# Mutating a minibinder against UPF0102 protein D6B27_04010

The target is UPF0102 protein D6B27_04010, from a Gammaproteobacteria bacterium: MDFFRKNSKKETGDSGEKLAQTKLKKHGLTLVNKNYRAKIGEIDLIMRDSDYIVFVEVRVRLNNRYASGAESVTYRKQQKIIKTAQLFLQQNPKYADMPARFDVVDIASGNNMEEYRIDWIKNAFQIESV

The starting design is a 92-residue helical minibinder: MKEERYKALLKFIAELMAIVLEKEGKDIKELSEEEFLEAYEEMDKRVKPEEFSKLLEEKAEENEELAVFIFLNMTFGSEKIDIKELKEIAKQ

Predicted complex (target, then binder):
């Protein structure tokens, strides 16, 4: 049986983002925005962690072959997320003075399909200093 | 542990079926075998994404690893479902 075998990427993404949000909320983060979309890119989750505004990329992987989820977010993808986050801050001044953080949440099965986990990687990538 | 995960997956499927059937005024425990099979086969057409994600969120608050197992198996279809066992669980 393959209940969502013909999955839409939207349906898979929405459910994975819900799992990520649940994990982050258990650690005290609160939701600011989800599925923020601009012409230049998109951000899966925008959360608040104490004084930080946190831009979260959610990854879903079967049979994880990477050592860490952070390594699979390409430099090009990172730059799109950063530019999209800067636009969000321009449009939402109440967050503009908060330090920003870019996290990755990796939802995966292990190499032998016996482990199932959500890995939260804080500061997975950063805006380079000027 | 594999059998416990599989039963949790079946229970999750039964709960989704019950949610969908209740919207139609039907009780999953009262379905004939033919009606049950039809409801099961039509689940992917009748379940809304928000219904799936809400129930999944509830499981994740109880047991994160189990919720990931359920999510990945419902999404990628790696487990074969025993309909007889699903019916037995749904009647509980």
């Amino acid at each position: 049986m393959d209940f969502f075998r013909k999955n839409s990427k939207k349906e898979t993404g929405d459910s994975g983002e819900k799992l990520a949000q649940t994990k982050l909320k258990k650690h005290g983060l609160t939701l600011v925005n989800k599925n923020y979309r601009a012409k230049i890119g998109e951000i899966d989750l925008i959360m608040r962690d104490s004084d930080y505004i946190v831009f979260v990329e959610v990854r879903v992987r079967l049979n994880n072959r990477y050592a860490s989820g952070a390594e699979s977010v390409t430099y090009r993808k990172q730059q799109k997320i950063i530019k999209t986050a800067q636009l969000f801050l321009q449009q939402n001044p109440k967050y503009a003075d908060m330090p920003a953080r870019f996290d990755v949440v990796d939802i995966a099965s292990g190499n032998n399909m016996e482990e199932y986990r959500i890995d939260w990687i804080k500061n997975a990538f950063q805006i380079e200093s000027v | 542990m594999k059998e416990e995960r599989y039963k949790a997956l079946l229970k999750f499927i039964a709960e989704l079926m019950a949610i969908v059937l209740e919207k139609e005024g039907k009780d999953i425990k009262e379905l004939s075998e033919e009606e049950f099979l039809e409801a099961y086969e039509e689940m992917d057409k009748r379940v809304k994404p928000e219904e799936f994600s809400k129930l999944l969120e509830e499981k994740a608050e109880e047991n994160e690893e189990l919720a990931v197992f359920i999510f990945l198996n419902m999404t990628f279809g790696s487990e074969k479902i025993d309909i007889k066992e699903l019916k037995e669980i749904a009647k509980q």

The site spans three parts of the target: an N-terminal loop bearing F3 and F4, a helical stretch from E11 to K26, and strands that present V60, I107, Y116 and I118. The binder's second helix meets the loop, its third follows the target helix, and its fourth reaches across all three parts.

All structures and binding effects here, however plausible, are computed rather than measured. Each round mutates the incumbent, the best design so far.

## Round 1: A67I/L72S

Both mutations fall in the binder's fourth helix, where A67 grazes target L19 and L72 rests on target A108, S109 and Y116. Predicted binding is weaker, so the starting design stays. The variant has no reliable pose, but a small, polar serine would plausibly leave the strand surface uncovered.

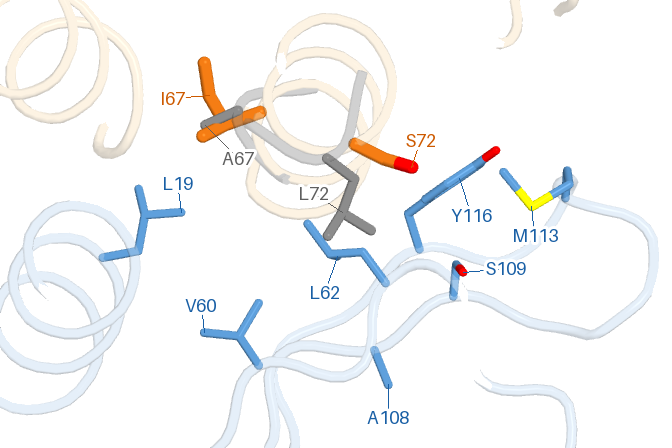
A67I/L72S near target L19, A108, S109 and Y116, with old side chains in gray, new ones in orange and target residues in blue. Only one of the repeated predictions is pictured each time, with dashes for its possible hydrogen bonds; the description keeps to bonds found in a majority of the models.

## Round 2: P49Q/E65G

Binder P49, in the third helix, lies against target E11, while E65, in the fourth, brushes target Y116. Predicted binding is essentially unchanged, and neither mutation is kept. Q49 hydrogen-bonds to target S15 and the E11 backbone, and binder S53 and E64 also gain hydrogen bonds. These may merely replace bonds to water.

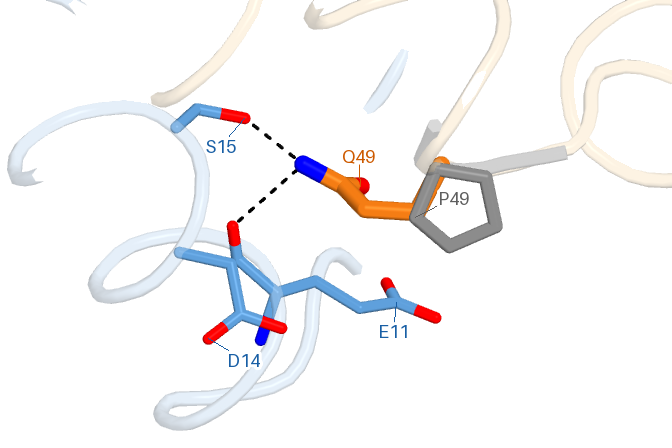
P49Q beside target E11, D14 and S15.

## Round 3: S53M/E57D/L72T

Binder S53 and E57 both touch target K18 from the third helix, and L72 covers the strands. The combination is expected to hurt badly and is discarded. No dependable pose emerges. Threonine may be too short and polar to replace leucine, though the other mutations could share the blame.

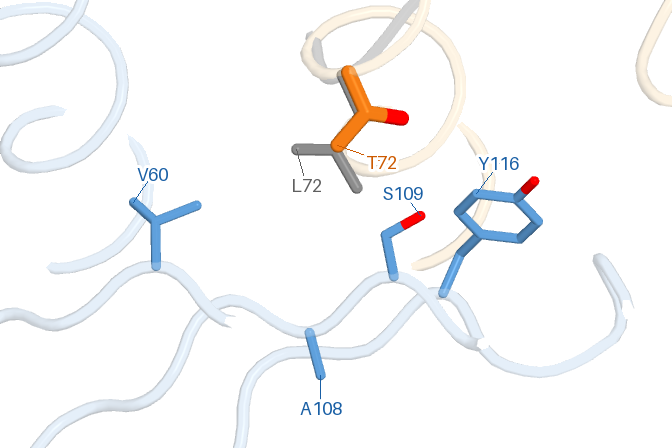
L72T with target V60, A108, S109 and Y116.

## Round 4: T75S

This mutation removes a methyl group from binder T75, which leans on target T12 from the fourth helix. Predicted binding holds level, and threonine stays. S75 only skims target F4, N7 and T12, but binder F71 now meets T12, perhaps compensating.

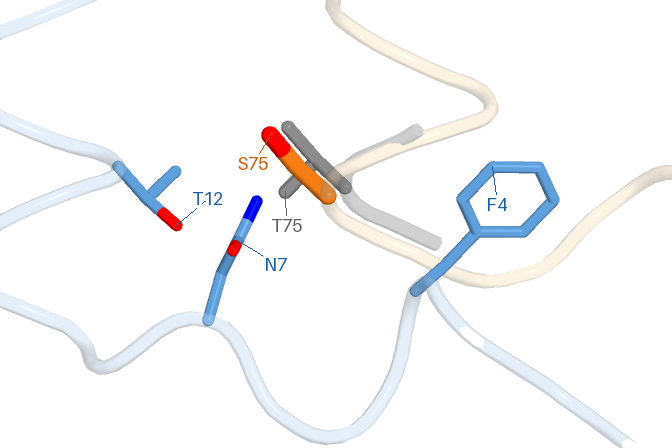
T75S near target F4, N7 and T12.

## Round 5: E65D/L72Q

Binder E65, at the edge of target Y116, is shortened, and the strand-facing L72 becomes an amide. Predicted binding is much weaker, and the pair is dropped. The variant cannot be placed with confidence. Every polar replacement of L72 has accompanied a loss, suggesting a need for nonpolar contact, although none was tested alone.

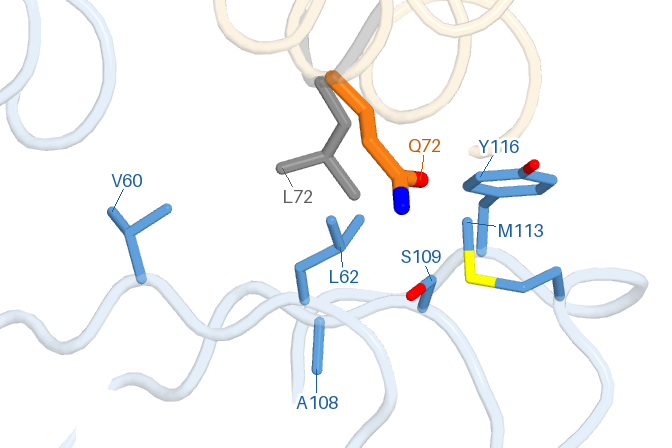
L72Q, overlaid on the earlier design's pose, near target A108, S109 and Y116.

## Round 6: L72F/S78L

Binder L72, on target A108, S109 and Y116, becomes aromatic, while loop residue S78, which has no regular partner, becomes leucine. The pair is expected to help and gives a new incumbent.

F72 keeps the leucine's partners and adds target V60, R61, L62 and I107, while binder V68 gives up I107 and F76 gives up V60. L78 only brushes target M113 and Y116. The ring's broader coverage of a largely nonpolar patch is the likelier cause, but the two effects are not separated.

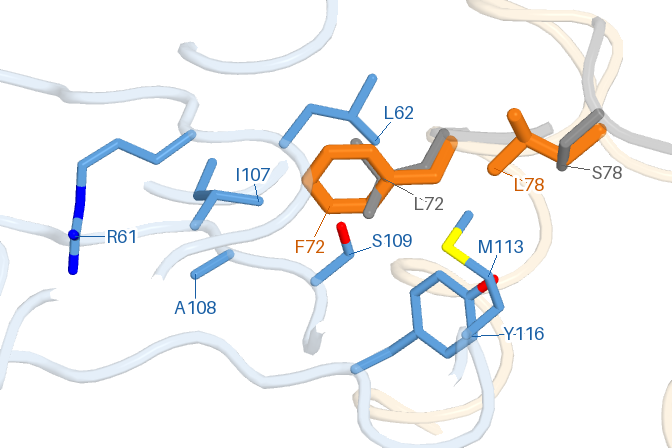
L72F/S78L among target R61, L62, I107, M113 and Y116.

## Round 7: E64P/V68E/T75I

Along the binder's fourth helix, E64 forms a salt bridge with target K23 and touches I118, V68 sits on target Y116, R117 and I118, and T75 meets target T12. Predicted binding is far weaker, leaving the incumbent in place. Without a trustworthy pose, the reasons are conjecture: proline removes the salt bridge and may distort the helix, while E68 would bring charge into a nonpolar contact.

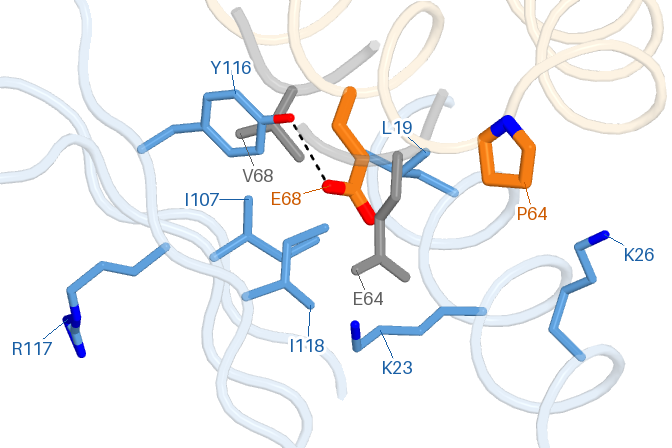
E64P/V68E with target K23, Y116, R117 and I118.

## Round 8: Y40F/D44W/F72W

In the binder's second helix, Y40 contacts target M1 and F3, and D44 lightly touches target F3 and F4. Binder F72 spans the strand patch. These mutations are expected to hurt greatly and are not retained. The bound arrangement is uncertain. Either tryptophan could be too bulky, and the lost tyrosine hydroxyl may also matter.

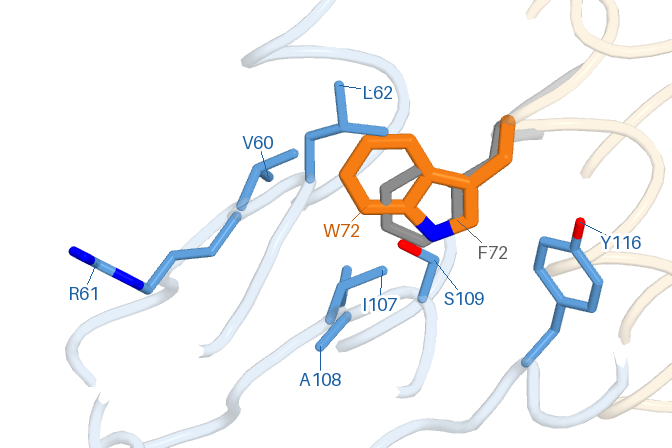
F72W among target V60, L62, I107 and Y116.

## Round 9: L56A

Binder L56, in the third helix, nestles against target L19. With alanine there, predicted binding is weaker, so leucine remains. A56 makes no lasting contact with the target. Because this mutation stands alone, it gives direct reason to think that the leucine pairing supports the interface.

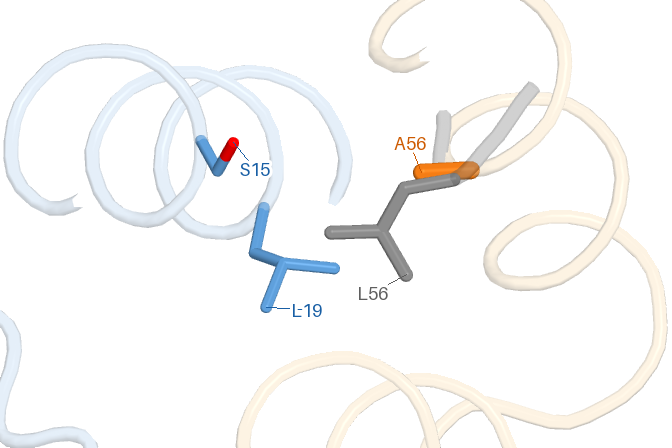
L56A opposite target S15 and L19.

## Round 10: S53N

In the incumbent's third helix, S53 only just reaches target S15 and K18. Asparagine is expected to help and is carried forward. N53 both rests against and hydrogen-bonds to target S15, although binder F52 loses its contact there. The longer amide seems to suit the distance to the serine.

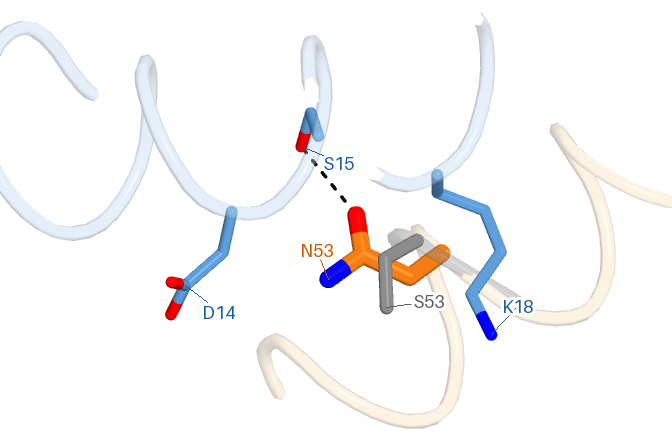
S53N beside target D14, S15 and K18.

## Round 11: N53M/E57D

Binder N53 bonds to target S15, and E57, a turn further along, forms a salt bridge with target K18. Replacing both weakens predicted binding, and the incumbent stands.

M53 touches target D14 and S15 without the hydrogen bond. D57 still touches K18 but trades the salt bridge for a hydrogen bond to target T22, and the second helix loses contacts with target M1 and F3. The new interactions apparently fail to repay the lost polar pairings.

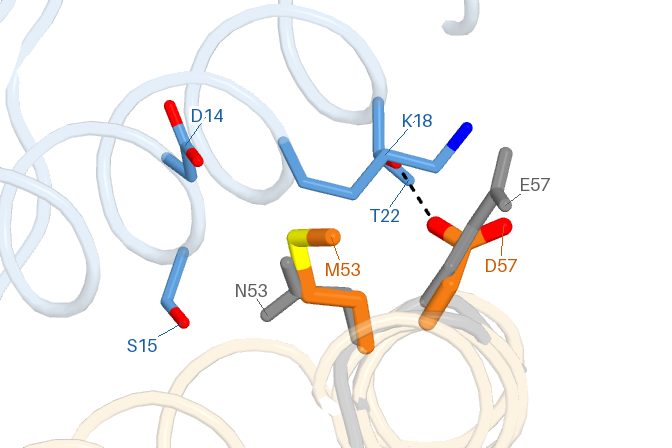
N53M/E57D along target D14, S15, K18 and T22.

## Round 12: E65Y/F69Y/T75S

On the binder's fourth helix, E65 grazes target Y116, F69 lies against it, and T75 contacts target T12. Predicted binding is stronger, and all three mutations enter the incumbent.

Y65 lightly touches target E114 and Y116, and Y69 preserves the Y116 contact. S75 forms a backbone-to-backbone hydrogen bond with target N7 and shares T12 with binder F76. Serine may let the target loop approach more closely, but it was neutral alone in round 4, so the tyrosines or the changed background probably contribute.

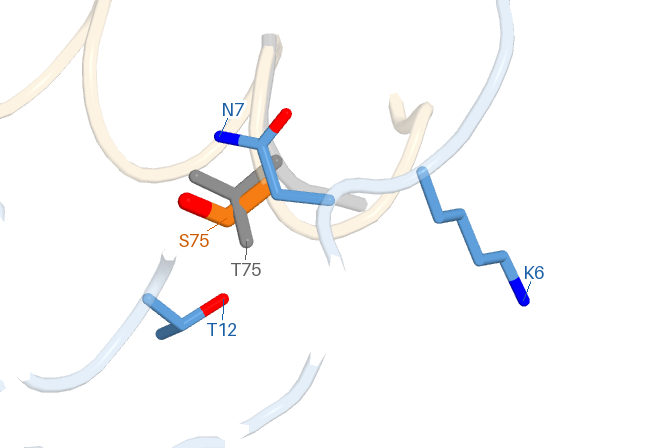
T75S with target K6, N7 and T12.

## Round 13: E41K/N73A

Binder E41, in the second helix, skims target M1, and N73, in the fourth, skims target Y116. The pair is expected to help and is adopted. Neither new residue steadily touches the target, but binder R5, D44 and E61 gain contacts with target Y116, F4 and K26, respectively. The effect may be indirect, since contacts at the mutated positions do not explain it.

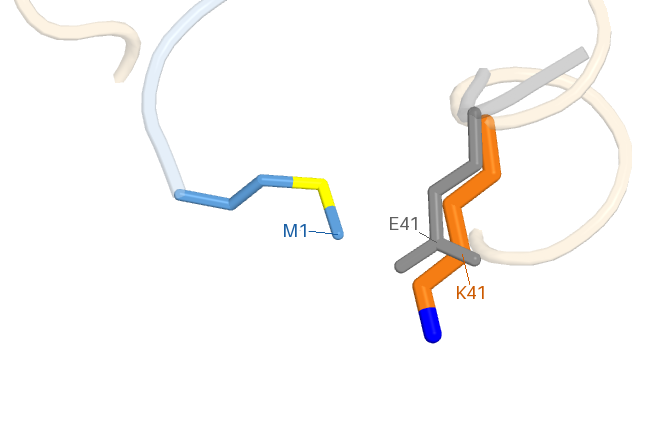
E41K near target M1.

## Round 14: M43L/R46K

Neither M43 nor R46, in the incumbent's second helix, consistently reaches the target. These conservative mutations leave predicted binding about the same and are set aside. L43 meets target F4, apparently to little effect, and K46 remains unengaged.

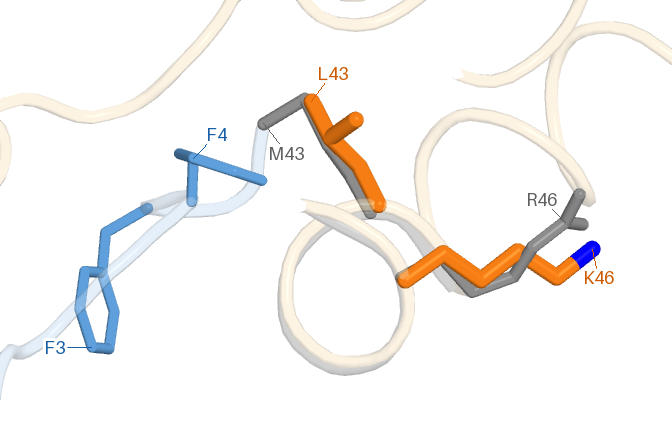
M43L/R46K with target F3 and F4.

## Round 15: E33D/M43L/I89V

Binder E33 and M43, in the second helix, and I89, in the fifth, all lack stable target contacts. No appreciable change in binding is predicted, and the incumbent is retained. The replacements also lack such contacts, consistent with that result, while binder R5 and E61 lose their packing against target Y116 and K26.

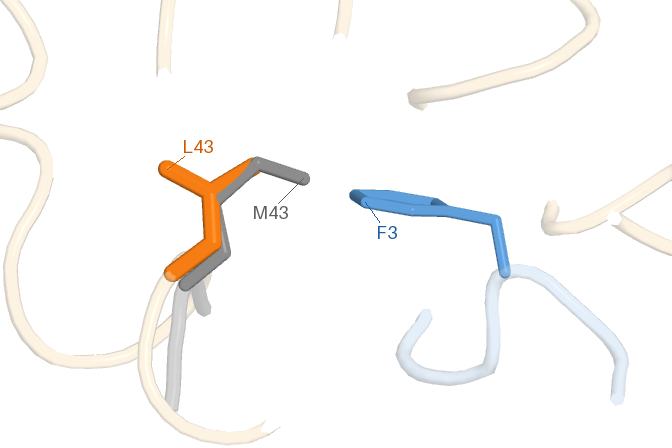
M43L near target F3.

## Round 16: D44G

Glycine removes the side chain of binder D44, which now rests on target F4. The mutation is expected neither to help nor to hurt, and is not kept. The F4 contact disappears, suggesting that it contributes little.

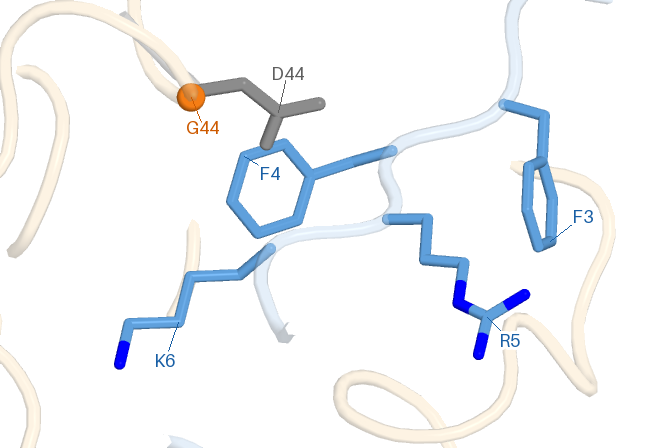
D44G beside target F3, F4, R5 and K6.

## Round 17: E33D/M43L/D44G

Of these residues in the binder's second helix, only D44 has a steady partner, target F4. Predicted binding is again similar, so the incumbent remains. L43 contacts target F3 and F4, G44 grazes F4, and binder S75 loses its hold on target N7. The loop seems to tolerate several arrangements.

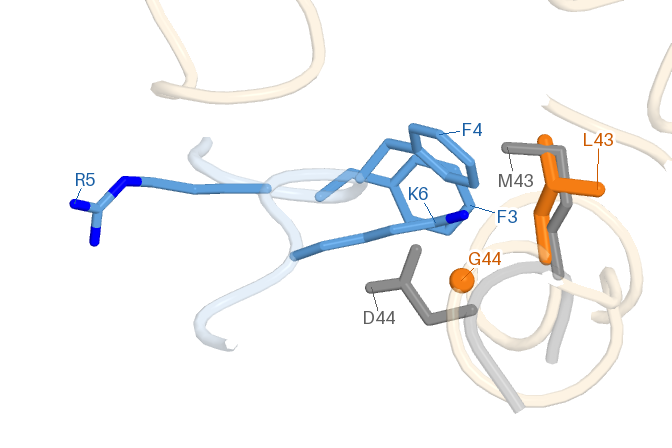
M43L/D44G with target F3, F4, R5 and K6.

## The design carrying E41K/S53N/E65Y/F69Y/L72F/N73A/T75S/S78L

The best design overall is the incumbent from round 13: MKEERYKALLKFIAELMAIVLEKEGKDIKELSEEEFLEAYKEMDKRVKPEEFNKLLEEKAEENEYLAVYIFFAMSFGLEKIDIKELKEIAKQ

Its predicted binding is far stronger than that of the starting design, and its interface is modelled with confidence.

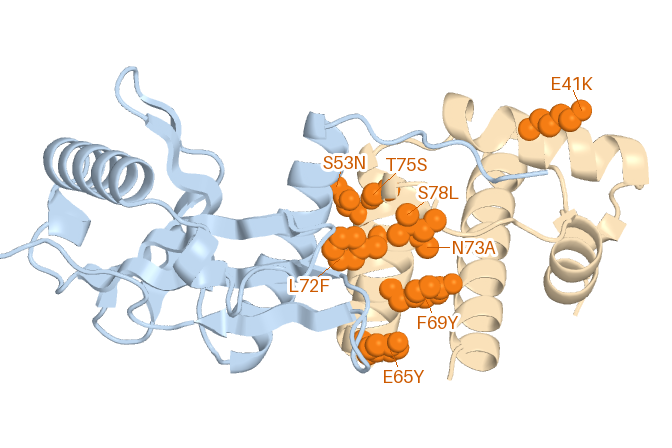
The whole final complex, with the target in pale blue, the binder in pale orange and side chains that differ from the start as orange spheres.

## What the target wants

The predictions favor a nonpolar face on the binder's fourth helix. Phenylalanine at 72 covers the target strands, flanked by F71 and F76, which were never varied. Binder V68 and aromatic residues at 65 and 69 gather around target Y116, while E64 pairs with target K23.

Along the target helix, the favored binder residues are leucine at 56 for L19, asparagine at 53 for S15 and, less certainly, glutamate at 57 for K18. Near the target loop, binder Y40 holds F3, position 75 accepts serine or threonine, and positions 43 and 44 tolerate leucine and glycine.

The predictions argue against trimming binder L56 to alanine. On the evidence of combined mutations only, they also discourage polar residues or tryptophan at 72, methionine at 53, aspartate at 57, proline at 64, glutamate at 68 and tryptophan at 44.